Researcher: What is the starting design, and how does it sit? It is a nanobody against a response regulator receiver protein from Colwellia.

Target: MIKVMLVDDSPVILSVIESIIRTEVKHDIELLPFLDPSLAKEKFLNISPDFVITDIDMPNVSGFELIEYIKSVASIPILAMSGSSFDDNCTDTILHCSTLYGADHKILKSELSEKFSELVTEIITTL

Starting nanobody: DVQLQASGGGSVQAGGSLRLSCVASQNFSSKTILGWYRQVPGSQRERVALIFQGEPRYAGSVEGRFTISRDNAKNSIYLQMNNLKPEDSAVYYCRALGPRDYWGQGTQVTVSS

In silico complex, binder last:
Amino acid sequence: MIKVMLVDDSPVILSVIESIIRTEVKHDIELLPFLDPSLAKEKFLNISPDFVITDIDMPNVSGFELIEYIKSVASIPILAMSGSSFDDNCTDTILHCSTLYGADHKILKSELSEKFSELVTEIITTL
Amino acid sequence: DVQLQASGGGSVQAGGSLRLSCVASQNFSSKTILGWYRQVPGSQRERVALIFQGEPRYAGSVEGRFTISRDNAKNSIYLQMNNLKPEDSAVYYCRALGPRDYWGQGTQVTVSS
Repeated sequence: MIKVMLVDDSPVILSVIESIIRTEVKHDIELLPFLDPSLAKEKFLNISPDFVITDIDMPNVSGFELIEYIKSVASIPILAMSGSSFDDNCTDTILHCSTLYGADHKILKSELSEKFSELVTEIITTL
Repeated sequence: DVQLQASGGGSVQAGGSLRLSCVASQNFSSKTILGWYRQVPGSQRERVALIFQGEPRYAGSVEGRFTISRDNAKNSIYLQMNNLKPEDSAVYYCRALGPRDYWGQGTQVTVSS
């Protein structure tokens, strides 16, 4: 059983990712979704997840703060997500910046249906 | 406890120019993304321009017309807006996105035809 902490302030994105994991990822996953990045940060040590998936653009606690915190207390992979308008000219900057805070992987929200299950499977097999 | 103060908005006719300024109460690290967003009533805020480590990026709708710049000595970022269109009318917000997420209070831009 692999614990995955998932943080995104969009209930729709949480539901999409849950569905992809349930239908397309063969590994046994305990998915722990959080709408509130502050709560995710607060609960992180108690949950002790094996893998974190987080959005960047979130209120109160940004994904950058969460990534930096997690990397200061744990050595686990972090997948950063970002979404923007259909014109993604600025999204590359946000995802690139996430790697400077310690994200190990990155994905656009527009790519979830095409790339998420393969990327997550790859991350899990290298744990 | 970081304050962003945006200014420079106003009314202009289509084809005109405005320069927005945003002054921060303290400097930001090189890992901070600085930018401008805009919002029309009833819509979500949209990204207009970002600058990160000297590299600007623009929404397609403003590319070639708007220029973002940064003056580290003054803790300021700017948005030069040229060839303004009525569609550019919005409240413009500056943002500093790092471990903490800071927003300015906004400045109104109104472009009449």

Modeller: All structures and shifts in binding here are computed, and none is confirmed by measurement. Numbering is sequential along each chain, not by an antibody scheme. The nanobody's I33, L50 and F52 cover a largely nonpolar stretch of the target from C90 to L100, with K31 beside target L100 and Y101. CDR3 lies along target S62, F64 and E65, while the nanobody's R47 and R95 form salt bridges with target D57.

Researcher: The first step is R57->K in CDR2, where arginine rests against target C90. What happens?

Modeller: The prediction is about level, so the template, our best design so far, stays. Lysine keeps both the contact and the positive charge.

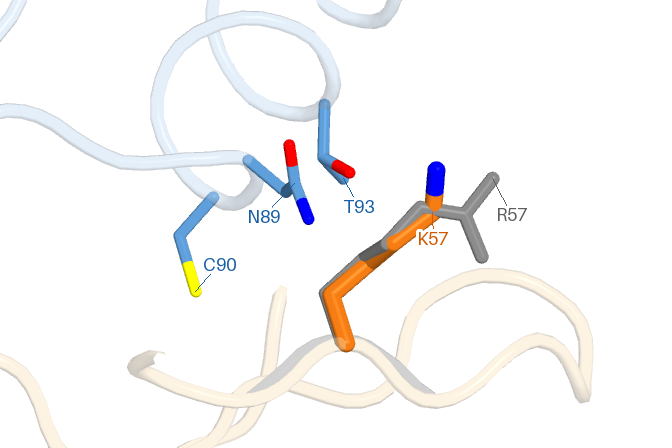
R57->K near target N89, C90 and T93, with the old side chain gray, the new one orange and target residues blue. These views use one predicted model apiece and draw its polar contacts as dashes; the discussion ignores those that don't recur across predictions.

Researcher: What about L50->N with A59->P in CDR2? Leucine lies against target C90 and I94, and alanine grazes target D87.

Modeller: The modelled interaction is essentially unchanged. Asparagine keeps C90 but loses I94, proline still grazes D87, and the nanobody's R47 loses a hydrogen bond to target T91. The contacts don't explain why these losses are tolerated.

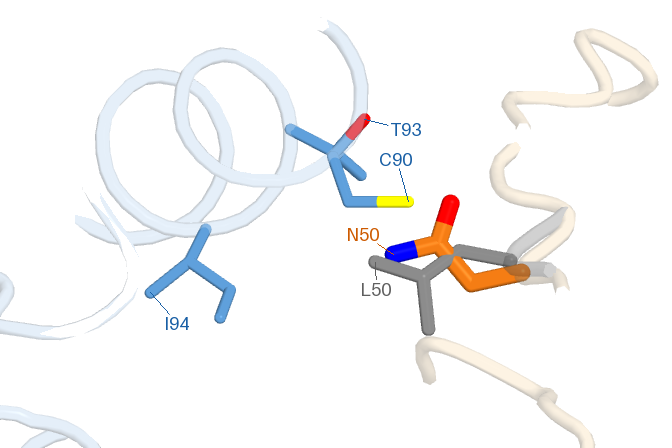
L50->N near target C90, T93 and I94.

Researcher: And R57->M, at the arginine touching target C90?

Modeller: It comes out behind in the prediction. Methionine adds target T93, but the nanobody's I33 loses that residue and R47 loses its bond to target T91. A nonpolar side chain here may disturb its neighbours.

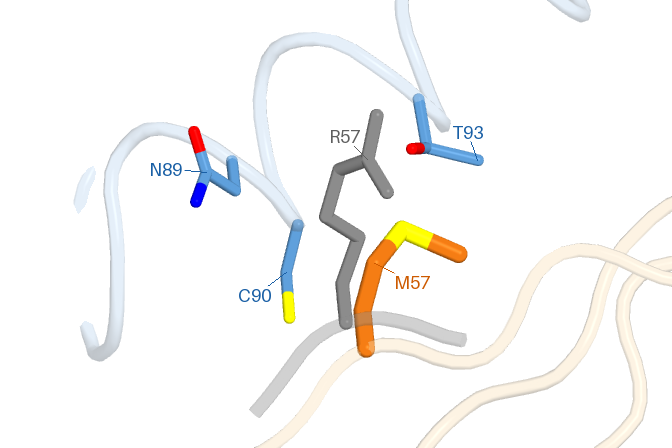
R57->M near target N89, C90 and T93.

Researcher: Y58->W changes a CDR2 tyrosine that brushes target N89 and C90. How does it fare?

Modeller: It draws level in the prediction and isn't kept. Tryptophan also skims target D88, but these contacts seem too light to matter.

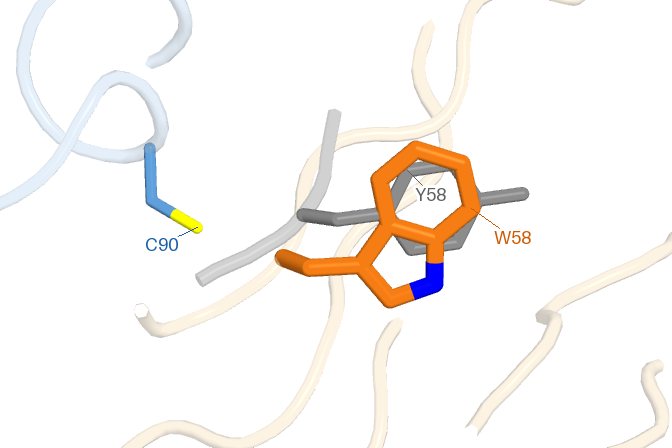
Y58->W near target C90.

Researcher: Take F52->M with R57->Y. The CDR2 phenylalanine meets target T93, H96, C97 and L100, and the arginine meets C90.

Modeller: The pair falls far behind in the prediction, with no reliable placement on the target. Losing the ring's broad contact could be responsible, though this step can't separate the changes.

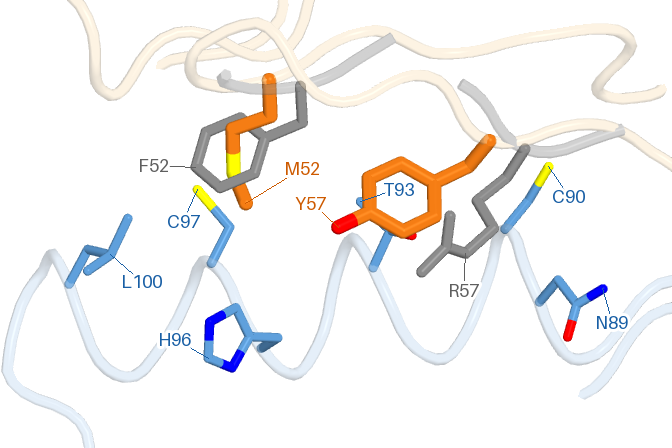
F52->M and R57->Y near target N89, C90, T93, H96, C97 and L100.

Researcher: How about R57->N with P99->I? Arginine touches target C90. The CDR3 proline touches target E65 and Y101, and its backbone hydrogen-bonds to S62.

Modeller: Neither ahead nor behind in the prediction, so the template stands. Asparagine shifts to target N89, while isoleucine keeps proline's contacts and adds target E68. Position 57 apparently can do without a charge, at least in this pairing.

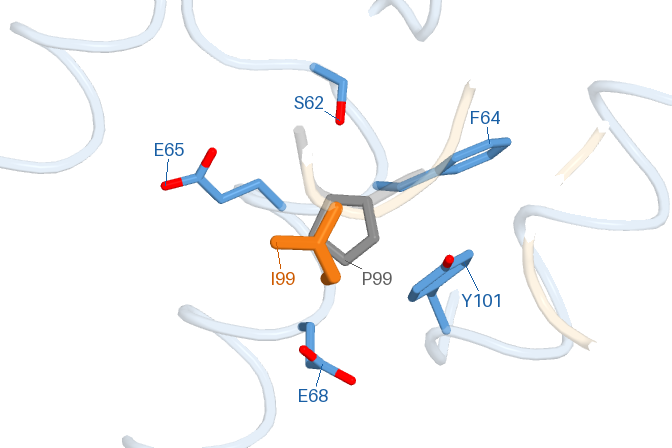
P99->I near target S62, F64, E65, E68 and Y101.

Researcher: What does F52->I do alone, replacing the ring against target T93, H96, C97 and L100?

Modeller: The modelled interaction gets much weaker, and no dependable pose emerges. Being nonpolar seems insufficient here: a branched side chain probably can't cover the helix as a flat ring does.

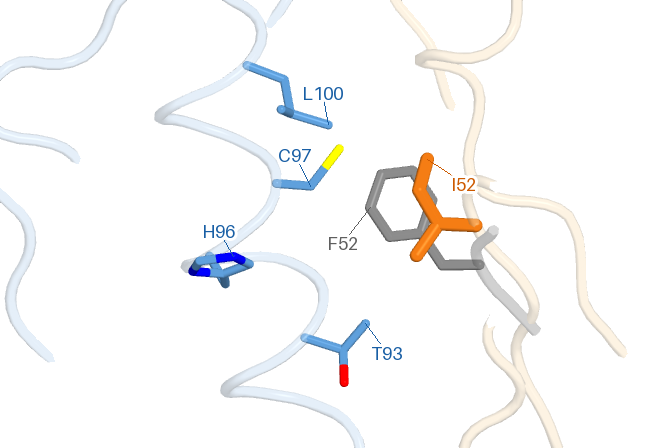
F52->I near target T93, H96, C97 and L100.

Researcher: Next is A59->V, at the alanine grazing target D87.

Modeller: That comes out ahead in the prediction and becomes the template. Valine lightly touches target D88 and C90, while the nanobody's I33 loses target T93. Such faint contacts don't explain the gain.

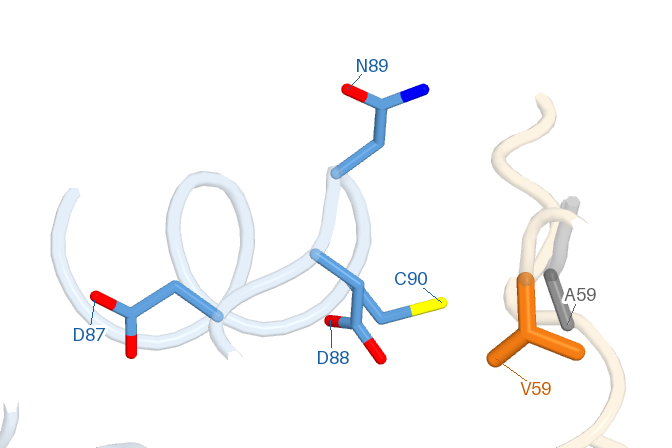
A59->V near target D87, D88, N89 and C90.

Researcher: And G98->L in CDR3? The glycine's backbone hydrogen-bonds to target S62.

Modeller: It lands far behind in the prediction, without a trustworthy pose. There may be no room for a side chain, or the loop may need a bend that only glycine makes easily.

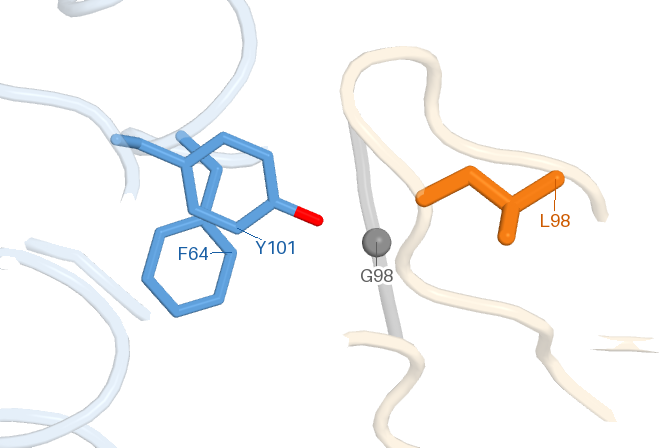
G98->L near target F64 and Y101.

Researcher: What follows from L50->S, at the leucine against target C90 and I94?

Modeller: A much weaker modelled interaction. Serine hardly reaches C90 and loses I94, although the nanobody's I33 regains target T93. Since asparagine was tolerated alongside A59->P, the likely problem is small size more than polarity.

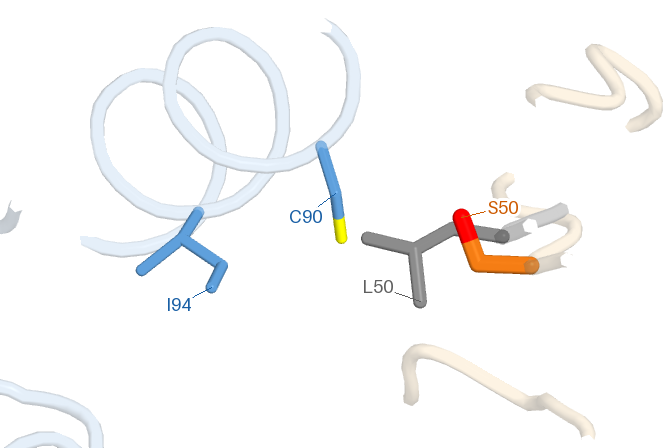
L50->S near target C90 and I94.

Researcher: L97->F changes the CDR3 leucine touching target F64. Where does that land?

Modeller: Ahead in the prediction, so it joins V59 in the template. Phenylalanine keeps F64 and also reaches target I56, D57 and S62. The larger ring probably fills space that leucine leaves open.

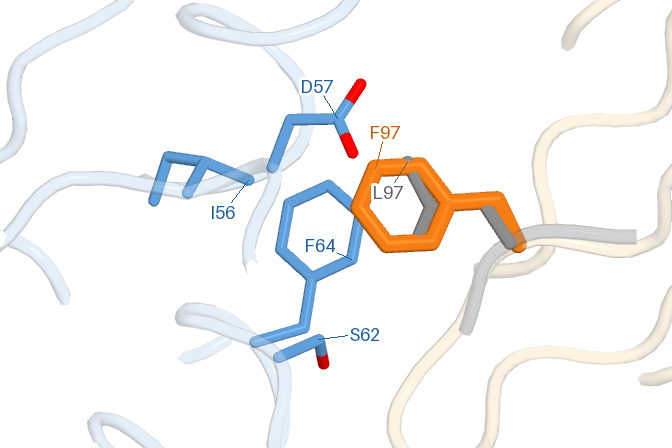
L97->F near target I56, D57, S62 and F64.

Researcher: Consider K31->R in CDR1. Lysine lies along target L100 and Y101, hydrogen-bonding to L100's backbone and, through its own backbone, to Y101.

Modeller: The modelled interaction holds about steady, and lysine stays. Arginine keeps Y101 and forms a salt bridge with target E68 but gives up L100, plausibly an even trade.

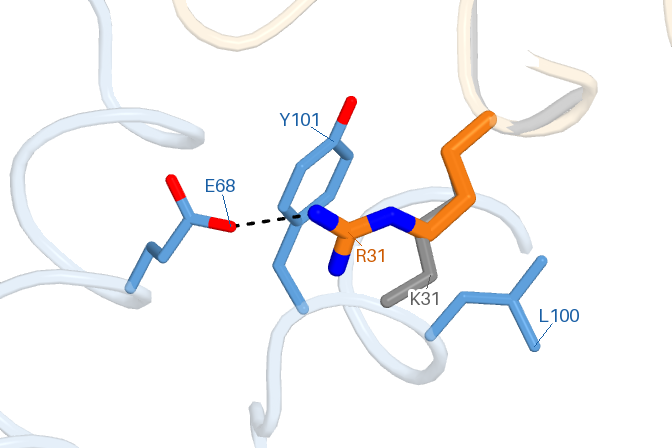
K31->R near target E68, L100 and Y101.

Researcher: What of D101->F? This CDR3 aspartate sits near the target's D57, also negative.

Modeller: The modelled interaction gets weaker. Phenylalanine removes the like-charge pairing and meets target P59, N60 and S62, so the contacts don't explain the loss. Perhaps the aspartate helps shape CDR3.

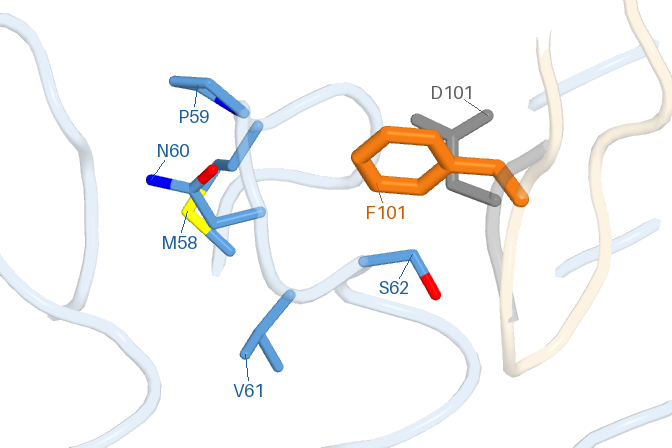
D101->F near target M58, P59, N60, V61 and S62.

Researcher: And F52->H with F97->L? In the template, F52 touches target T93, C97 and L100, and F97 touches target I56, D57, S62 and F64.

Modeller: Together they come out far behind in the prediction. Histidine loses L100, leucine keeps only F64, and the nanobody's K31 loses its backbone bond to target Y101. Both smaller side chains cover less, so both may contribute.

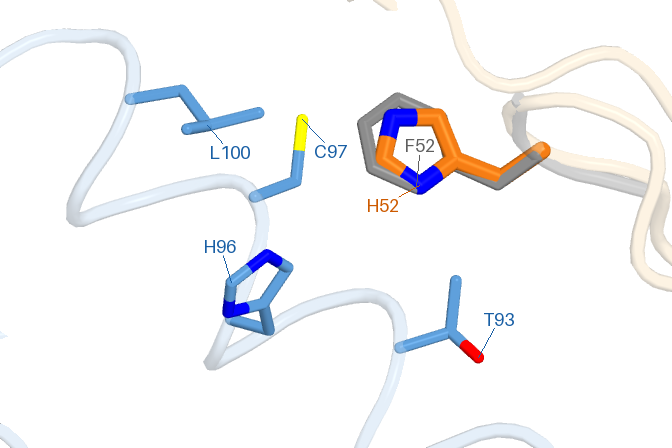
F52->H near target T93, H96, C97 and L100.

Researcher: How does G98->D do, at the glycine bonded to target S62?

Modeller: The prediction puts it far behind. That bond disappears, and aspartate just brushes target Y101. The nanobody's P99 and R100 gain target F64 and E65 respectively, but F97 loses target D57. The loop seems displaced, which, with the leucine result, suggests it needs glycine.

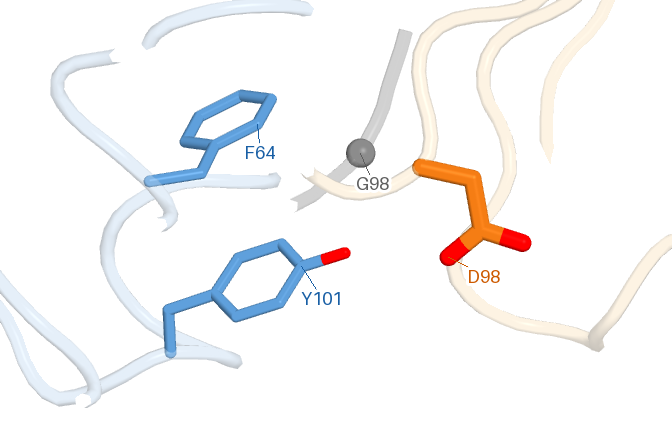
G98->D near target F64 and Y101.

Researcher: Take L50->I with P99->A. Leucine contacts target C90 and I94. Proline contacts target E65 and Y101, with a backbone bond to S62.

Modeller: The modelled interaction gets stronger, and both changes enter the template. Isoleucine rests against target C90 and T93, while alanine's backbone bonds to Y101 in place of proline's contacts. Alanine has a backbone NH that proline lacks, which may help, but neither change can be credited alone.

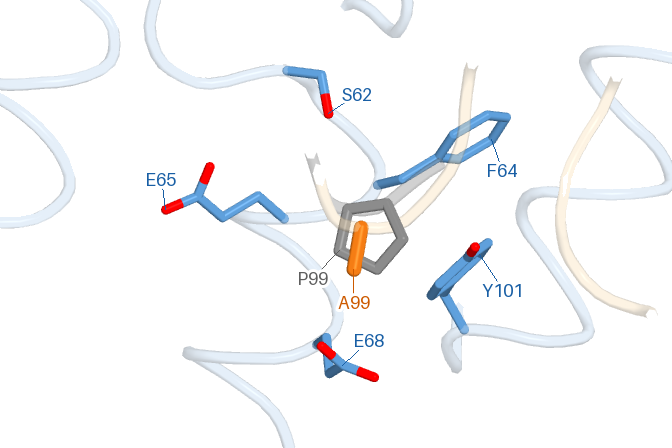
P99->A near target S62, F64, E65, E68 and Y101.

Researcher: What about K31->W with R95->H? Lysine touches and hydrogen-bonds to target L100 and Y101, and the CDR3 arginine pairs with target D57.

Modeller: They finish far behind in the prediction, with no convincing pose. Tryptophan may be too bulky, and the shorter, mostly neutral histidine is unlikely to keep the salt bridge. Either could be the cause.

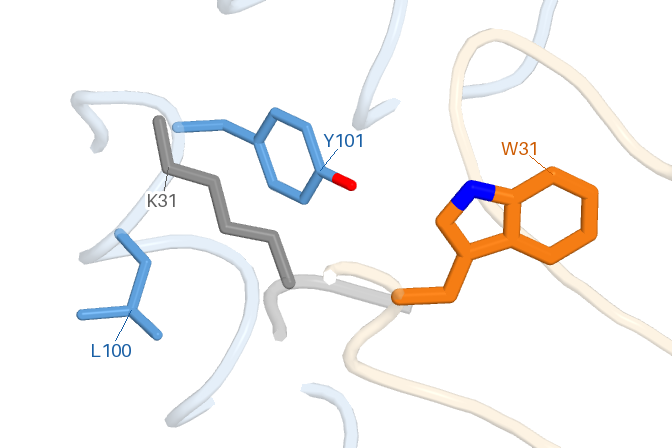
K31->W laid onto the earlier design's pose, near target L100 and Y101.

Researcher: And F97->L alone, replacing the ring against target I56, D57, S62 and F64?

Modeller: The modelled interaction weakens, so phenylalanine stays. Leucine again reaches only F64, supporting the idea that the ring's wider coverage matters.

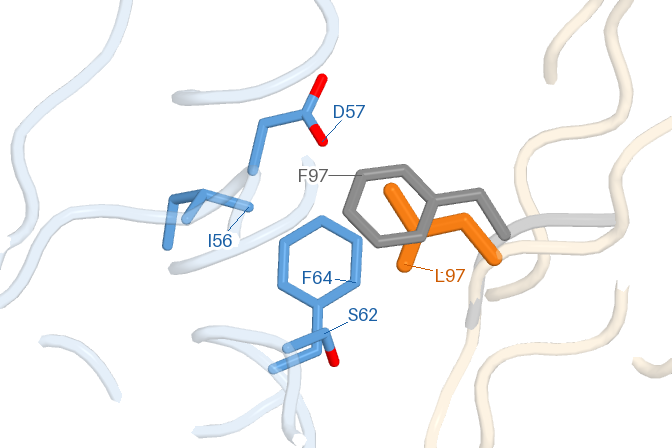
F97->L near target I56, D57, S62 and F64.

Researcher: Which design is best overall?

Modeller: The template carrying L50->I, A59->V, L97->F and P99->A. It comes out far ahead of the start in the prediction, with a confidently modelled interface. Its R47 now pairs with target D88, and its E63 and the backbone of Y58 hydrogen-bond to target N89.

Final nanobody: DVQLQASGGGSVQAGGSLRLSCVASQNFSSKTILGWYRQVPGSQRERVAIIFQGEPRYVGSVEGRFTISRDNAKNSIYLQMNNLKPEDSAVYYCRAFGARDYWGQGTQVTVSS

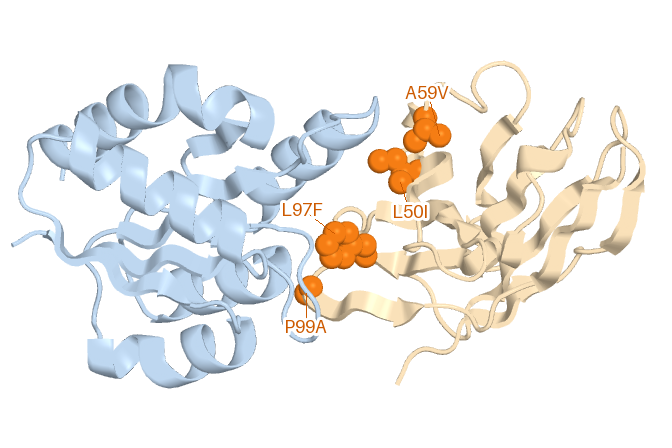
The final complex, with the target pale blue, the nanobody pale orange and side chains that differ from the start as orange spheres.

Researcher: So what does this target want from a binder?

Modeller: The predictions favor phenylalanine at nanobody position 52, over target T93, C97 and L100, and at 97, against target I56, D57, S62 and F64. They favor glycine at 98, valine at 59, and isoleucine at 50 together with alanine at 99. Position 31 accepts lysine or arginine beside target Y101, and 57 accepts long, positive side chains, or asparagine alongside P99->I. I33 and the salt bridge from R95 to target D57 persist, though neither is tested alone.

The predictions disfavor shrinking either phenylalanine, adding a side chain at 98, serine at 50, methionine at 57, phenylalanine at 101, and K31->W combined with R95->H.